User: The target is a DUF416 domain-containing protein from Ruminobacter, possibly just one domain of it.

Target sequence: MAIFGEKFYKMLNELKPWQQSLFALTLAHRQSPNFLLFAEVTEDHEAKKDFQNILNTMWEFHTDKENHINLENLLETLEKHIPDIDDDSPYGAYPALDACISLSQSINAIVNHFGEEAEHASSASICTVAKYLEFTEDAVYEDEELYDKQLIVEEMDYQINLLDRISKATRSPEFTNALRKECEELGCSNIGICID

Starting minibinder: RSRSRTKFRVAGRSPGESRRLLALLIVLFIVPTPKDDDDDELREAVASIVDALERFEGVDPAEVLRAAIAFLRRHRPDVSPRFIELLEEALR

Co-folded model of the target and the binder:
């Protein structure tokens, strides 16, 4: 869902591969309680374990420049757990899918370098909030109506701040660790699901 | 050592908003589609909802179930009436 202006997406698409990967990873970490709750209530223990391991491994990839992480294997493992949504799927499958999209884009930014990975992660995170609001308020919203929604404003402000920080950063373990620590301390997703 | 279960919580908001979020999480994550009216499947869905409530810290299950039933009646008229009855039975 493309809720931002063209300038924002241009800046996202101009980010270097490591920057796009970190942007998507940070969003994926923020979205992770949505996936982990879905995996927990569907008793998919392998999905829960694998998602968390992939998330942690991507943070390690960004902090340890001499590591030998097989990113293609991480992507294959993640793909096993992407929800296959159909008419019978519970709502929770949708935010879980979006979390997988963001995490897959973090990996893809390094492995494939298509150039729009950060934009795809941004859109997935916004889509989760928009769909949550429409579902919980039993409504269909035009984009103009979404701009006034508190959760949308919060998500947009989060992404604007994240883009600004990443675009100005020098690649370093210290910067990556600061992002990771902020995600761990916040512990809450874009729709208010929290894990300690 | 026994396998631990993940505990979740709902982010703080205005008064009453946290209960609404919990009711919605229960309904949205677990409620089967309108076509699923098999009594055994509906009972399993209710059991899963009750079990999921144990995942959330500081939650009164009866309070959340009452809010979930109210939400379904108001916003999801497509949901099986039998499912609502089973949720009400879980309160008792």
């Amino acid at each position: 869902m493309a809720i931002f202006g063209e300038k924002f997406y241009k800046m996202l698409n101009e980010l270097k591969p490591w920057q796009q990967s970190l942007f998507a990873l940070t969003l994926a970490h923020r979205q992770s309680p949505n996936f982990l709750l879905f995996a927990e209530v569907t008793e998919d223990h392998e999905a829960k374990k694998d998602f968390q391991n992939i998330l942690n491994t991507m943070w390690e990839f960004h902090t340890d420049k001499e590591n030998h992480i097989n990113l293609e294997n991480l992507l294959e493992t993640l793909e096993k757990h992407i929800p296959d949504i159909d008419d019978d799927s519970p709502y929770g499958a949708y935010p879980a899918l979006d979390a997988c999209i963001s995490l897959s884009q973090s990996i893809n930014a390094i492995v494939n370098h298509f150039g729009e990975e950060a934009e795809h992660a941004s859109s997935a995170s916004i889509c989760t909030v928009a769909k949550y609001l429409e579902f919980t308020e039993d409504a269909v919203y035009e984009d103009e109506e979404l701009y006034d929604k508190q959760l949308i404003v919060e998500e947009m402000d989060y992404q604007i701040n994240l883009l600004d920080r990443i675009s100005k950063a020098t690649r370093s373990p210290e910067f990556t660790n600061a992002l990771r620590k902020e995600c761990e301390e916040l512990g809450c997703s874009n729709i208010g699901i929290c894990i300690d | 050592r026994s396998r631990s279960r993940t505990k979740f919580r709902v982010a703080g908001r205005s008064p009453g908003e946290s209960r609404r979020l919990l009711a919605l999480l229960i309904v949205l994550f677990i409620v089967p589609t309108p076509k699923d009216d098999d009594d055994d499947e509906l009972r399993e869905a209710v059991a899963s909802i009750v079990d999921a409530l144990e995942r959330f810290e500081g939650v009164d299950p009866a309070e959340v179930l009452r809010a979930a039933i109210a939400f379904l009646r108001r916003h999801r008229p497509d949901v099986s009436p039998r499912f609502i009855e089973l949720l009400e039975e879980a309160l008792r």

Where is the site?

Expert: It spans target helices bearing L37, V41 and F135, a loop around Y91, and a strand from I193 to I195. Every structure and outcome here is a computed prediction, with nothing measured experimentally.

User: Round one changes the binder's I to L at position 30 and R to V at position 55. What happens?

Expert: I30 grazes target P90, and R55 forms a salt bridge with target E40. Predicted affinity rises, making this the reference, the design to beat. L30 meets target V41, V55 brushes L37 and E40, and binder R5 takes over the bridge. Added nonpolar contact may help, though neither edit is isolated.

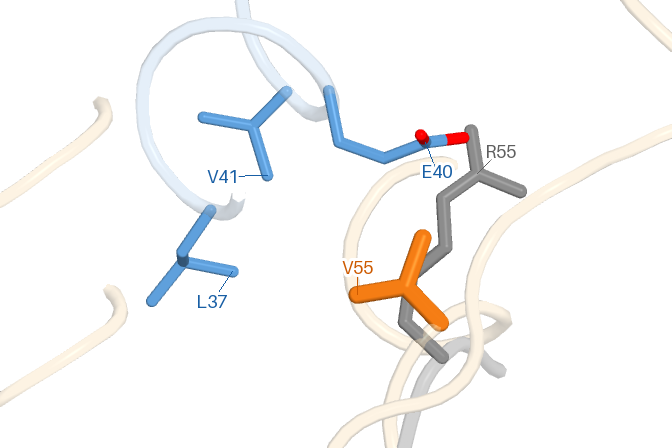
R to V at position 55, with the old side chain gray, the new orange, and target L37, E40 and V41 blue. Dashes in these pictures mark polar contacts in a single prediction; the discussion ignores those that don't recur across predictions.

User: Next, A to R at position 11 and F to L at position 71?

Expert: A11 makes a backbone hydrogen bond with target G192; F71 skims target F135. Computed binding goes down, so both are dropped. R11 keeps the bond and adds target C194, while L71 loses contact, possibly the costlier change.

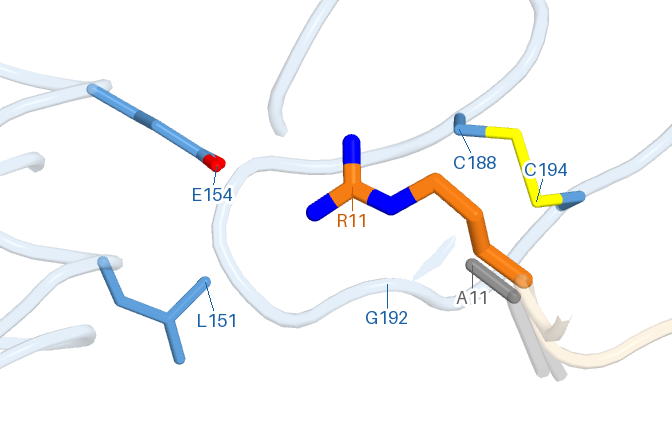
A to R at position 11, near target C188, G192 and C194.

User: What about F to V at position 8 and E to L at position 57?

Expert: F8 lies against target L36, L37, E40, I193 and I195; E57 sits near the like-charged target D196. Predicted affinity falls, and the reference stands. V8 retains only I195, L57 has no stable contact, and binder R5's bridge disappears. Those losses may outweigh any relieved repulsion.

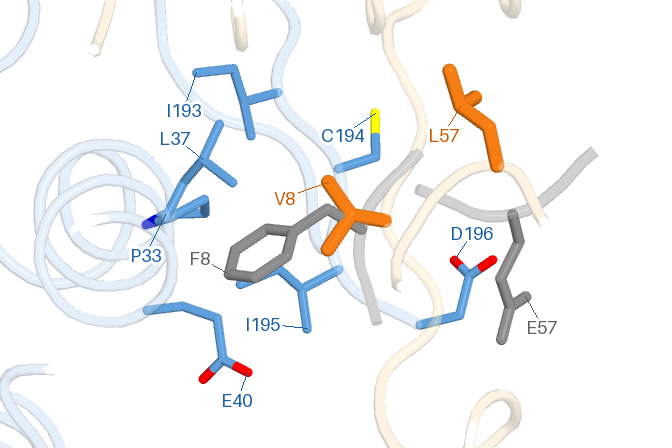
F to V at position 8 and E to L at position 57, with target L37, I195 and D196.

User: A to L at position 52, with F to Y at position 56?

Expert: A52 touches target V41, and F56 target L37. The pair lowers computed binding and is discarded. L52 still meets V41, but Y56 leaves L37, perhaps because its hydroxyl suits that nonpolar spot poorly.

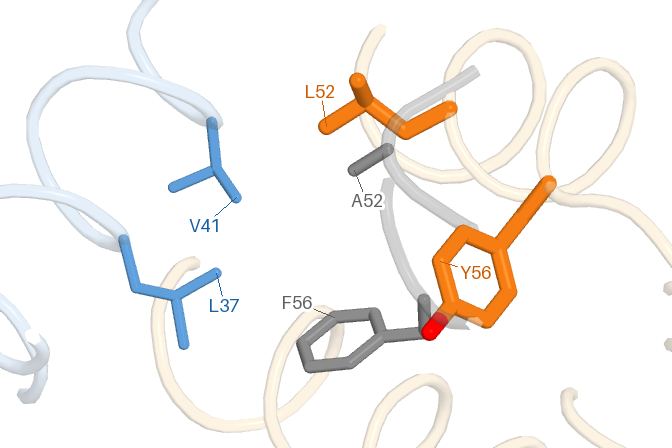
A to L at position 52 and F to Y at position 56, beside target L37 and V41.

User: V to T at position 27 and A to E at position 52?

Expert: V27 has no lasting target contact; A52 rests on target V41. Predicted affinity falls, so neither stays. T27 remains uninvolved, while E52 keeps V41 but approaches target E43, suggesting charge repulsion.

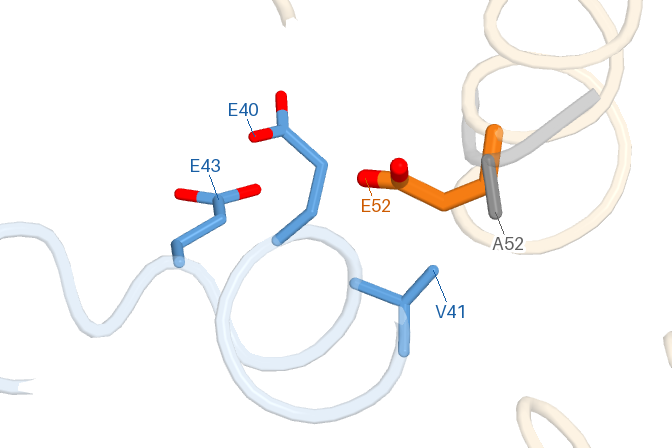
A to E at position 52, with target E40, V41 and E43.

User: How about T to Q at position 6 and A to H at position 11?

Expert: T6 hydrogen-bonds to target K48 and E40 and touches I195; A11 bonds to target G192. Down goes computed binding, and both are rejected. Q6 keeps only I195, and H11 only the backbone bond. The missing hydrogen bonds are a plausible cause.

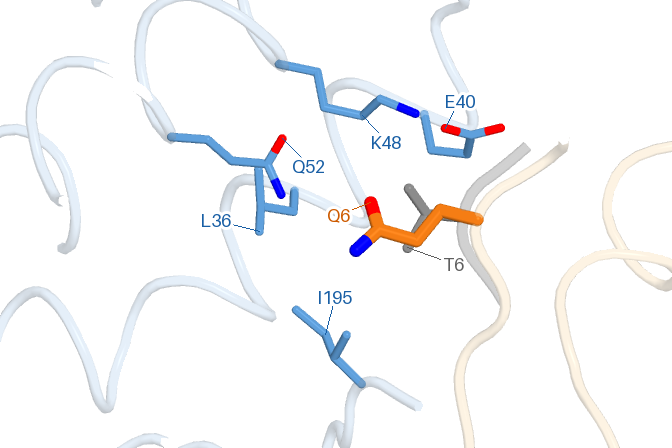
T to Q at position 6, near target E40, K48 and I195.

User: L to V at position 22 and R to E at position 74?

Expert: Neither helix residue contacts the target consistently. Predicted affinity rises, and both edits enter the reference. The replacements also lack stable contacts, so the interface offers no explanation.

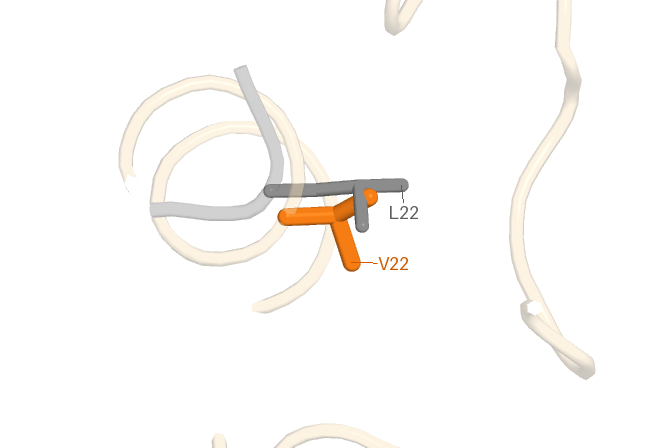
L to V at position 22, with no target residue close enough to draw.

User: F to L at position 56 and R to K at position 76?

Expert: F56 leans on target L37, while R76 now has no firm partner. Computed binding goes down sharply; the reference holds. K76 gains target F135 and a salt bridge with D138, but L56 loses L37, as tyrosine did. That nonpolar contact may matter more than the new bridge.

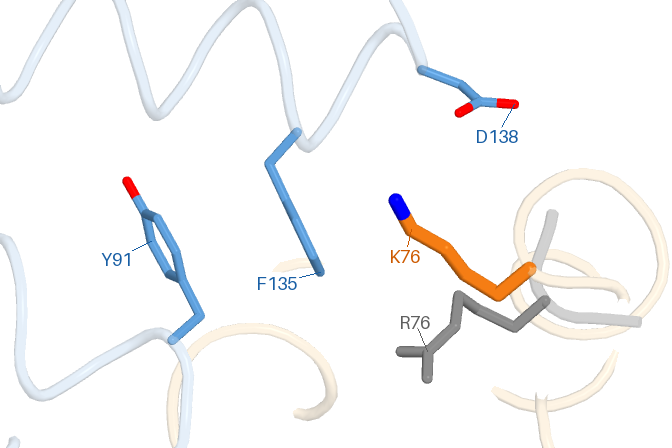
R to K at position 76, with target Y91, F135 and D138.

User: L to Q at position 28 and K to Q at position 35?

Expert: L28 makes backbone hydrogen bonds with target Y91 and G92 and touches Y91, Y132 and F135. K35 forms a salt bridge with target D88. Predicted affinity falls, and both are set aside. Q28 keeps only F135 and Q35 loses its partner, so the vanished backbone bonds or bridge could be responsible.

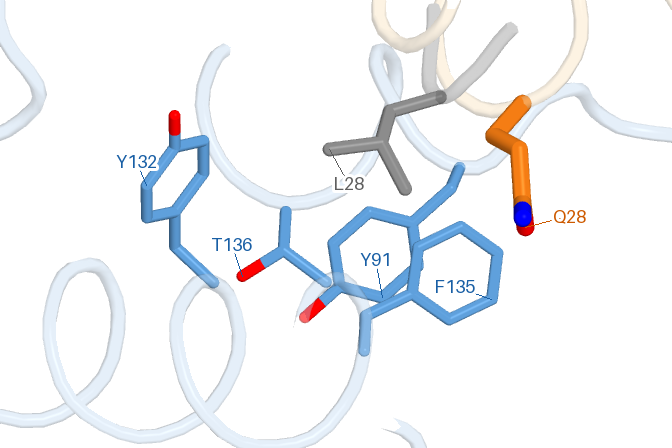
L to Q at position 28, among target Y91, Y132 and F135.

User: R to E at position 5 and L to V at position 21?

Expert: R5 pairs with target E40, and L21 grazes target Y132. With computed binding going down, neither is kept. V21 still grazes Y132, but E5 cannot pair with another acid, the likelier problem.

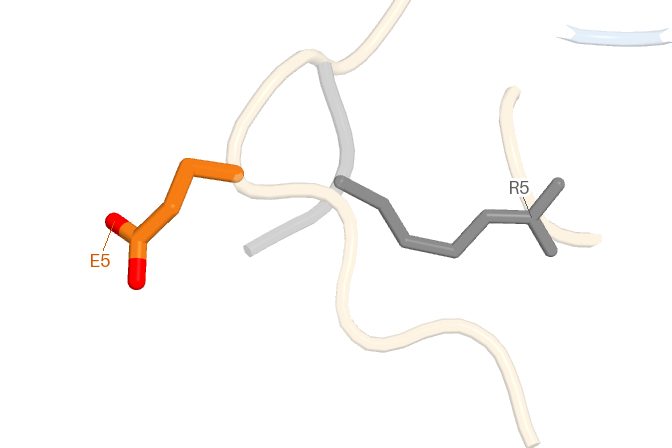
R to E at position 5, the old binder overlaid on the new pose, with no target residue close enough to draw.

User: And A to R at position 11 alone?

Expert: A11 sits against target G192, bonded backbone to backbone. Predicted affinity is essentially unchanged, and so the reference stays. R11 preserves that bond, which needs no particular side chain. This points to the position 71 edit as round two's liability.

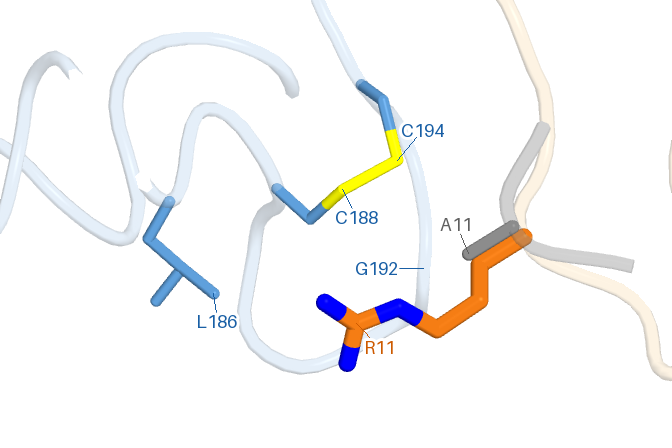
A to R at position 11, beside target C188, G192 and C194.

User: L to G at position 28?

Expert: L28 has its backbone bonds to target Y91 and G92, plus its three aromatic neighbors. Computed binding goes up, giving a new reference. G28 keeps both bonds, unlike glutamine, and binder F29 gains target Y91. Removing the side chain may let the backbone and neighboring ring settle better.

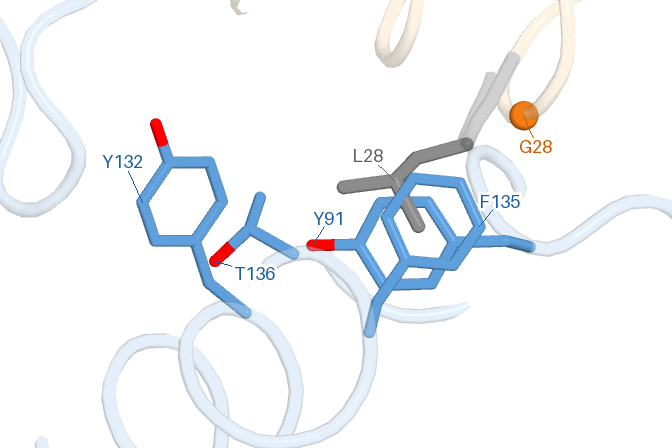
L to G at position 28, with target Y91, Y132 and F135.

User: R to Y at position 3 and F to L at position 8?

Expert: R3 touches target H45; F8 covers the patch around target L37 and I195. Predicted affinity falls steeply, and both are abandoned. Y3 keeps H45, L8 loses target L36 and E40, and binder T6 and F29 lose target I195 and I193, respectively. Looser packing may contribute, but neither edit is isolated.

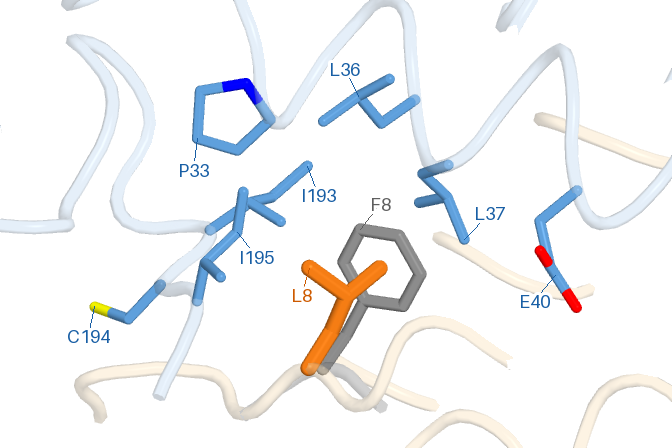
F to L at position 8, with target L36, L37, I193 and I195.

User: A to R at position 11 and H to R at position 75?

Expert: A11 hydrogen-bonds to target G192, and H75 to target D138. The pair raises computed binding and joins the reference. R11 adds target C188 and C194; R75 lies against D138 and bonds to target F135's backbone. Since R11 alone was neutral on an earlier reference, R75's longer reach probably helps.

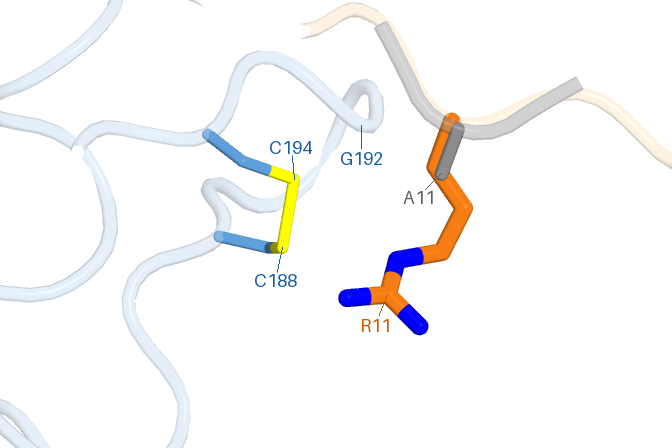
A to R at position 11, against target C188, G192 and C194.

User: F to V at position 8 and R to Q at position 13?

Expert: F8 covers its usual patch, and R13 hydrogen-bonds to target Q150. Predicted affinity holds about level, so the reference is retained. Q13 keeps the bond. V8 now holds target L37, I193 and I195, while binder T6 and V55 gain target E40, perhaps compensating for the missing ring.

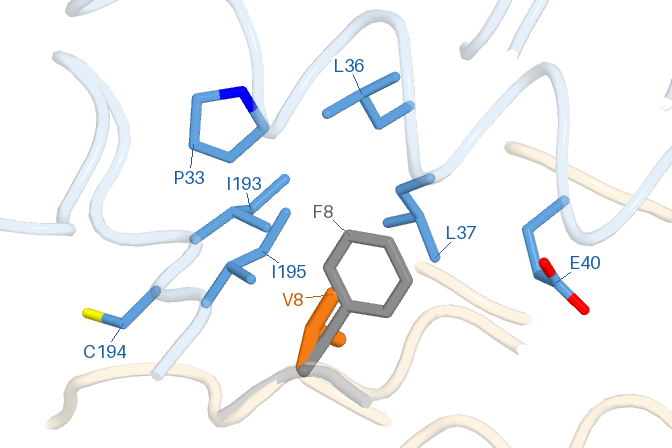
F to V at position 8, near target L37, I193 and I195.

User: K to E at position 7 and F to Y at position 56?

Expert: K7 brushes target C194, I195 and D196; F56 contacts target L37. Computed binding goes far down, and neither is adopted. E7 puts negative charge beside D196, Y56 again loses L37, and binder contacts with target Q150 and T136 vanish. Repulsion and lost packing may both contribute.

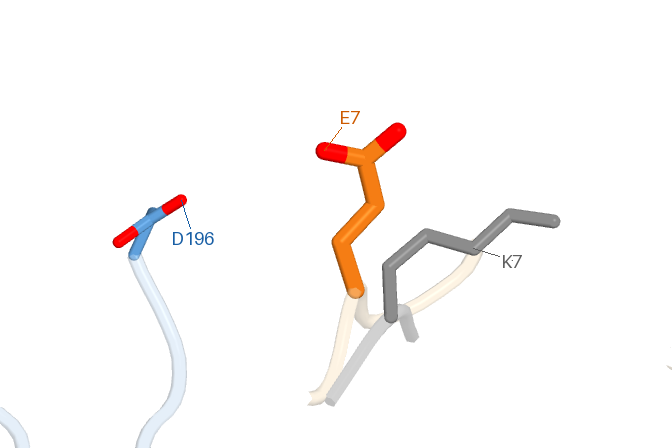
K to E at position 7, beside target D196.

User: Which design is best overall, and what does this target want?

Expert: Round fourteen's, with predicted affinity far above the start and a confidently modelled interface. It carries binder R11, V22, G28, L30, V55, E74 and R75.

Final sequence: RSRSRTKFRVRGRSPGESRRLVALLIVGFLVPTPKDDDDDELREAVASIVDALEVFEGVDPAEVLRAAIAFLRERRPDVSPRFIELLEEALR

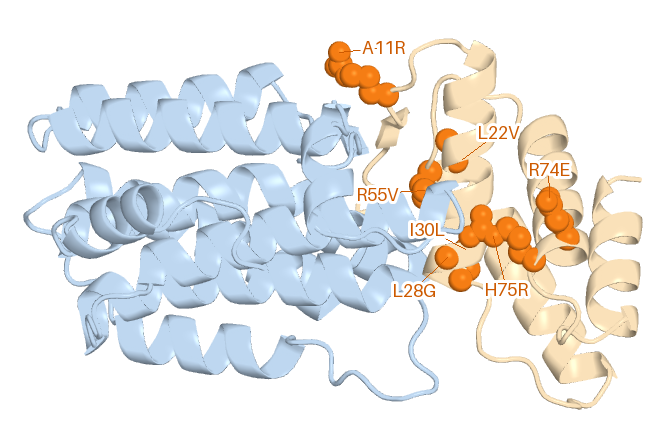
The final complex, target pale blue and binder pale orange, with side chains changed from the start as orange spheres.

The predictions favor nonpolar binder residues over target L37, V41 and I195: F8, F29, L30, A52 and F56. Every round replacing F56 lowers computed binding, though always alongside another edit, while valine can be tolerated at position 8.

They also favor backbone bonds from binder R9, R11 and G28 to target C194, G192 and Y91/G92, with glycine preferred at 28. Around these, binder T6 hydrogen-bonds to target K48, and arginines at 5, 9 and 75 meet target E40, D196 and D138. The models suggest avoiding acids at binder positions 5, 7 and 52, near acidic target residues, and edits that break the hydrogen bonds at 6 or 28.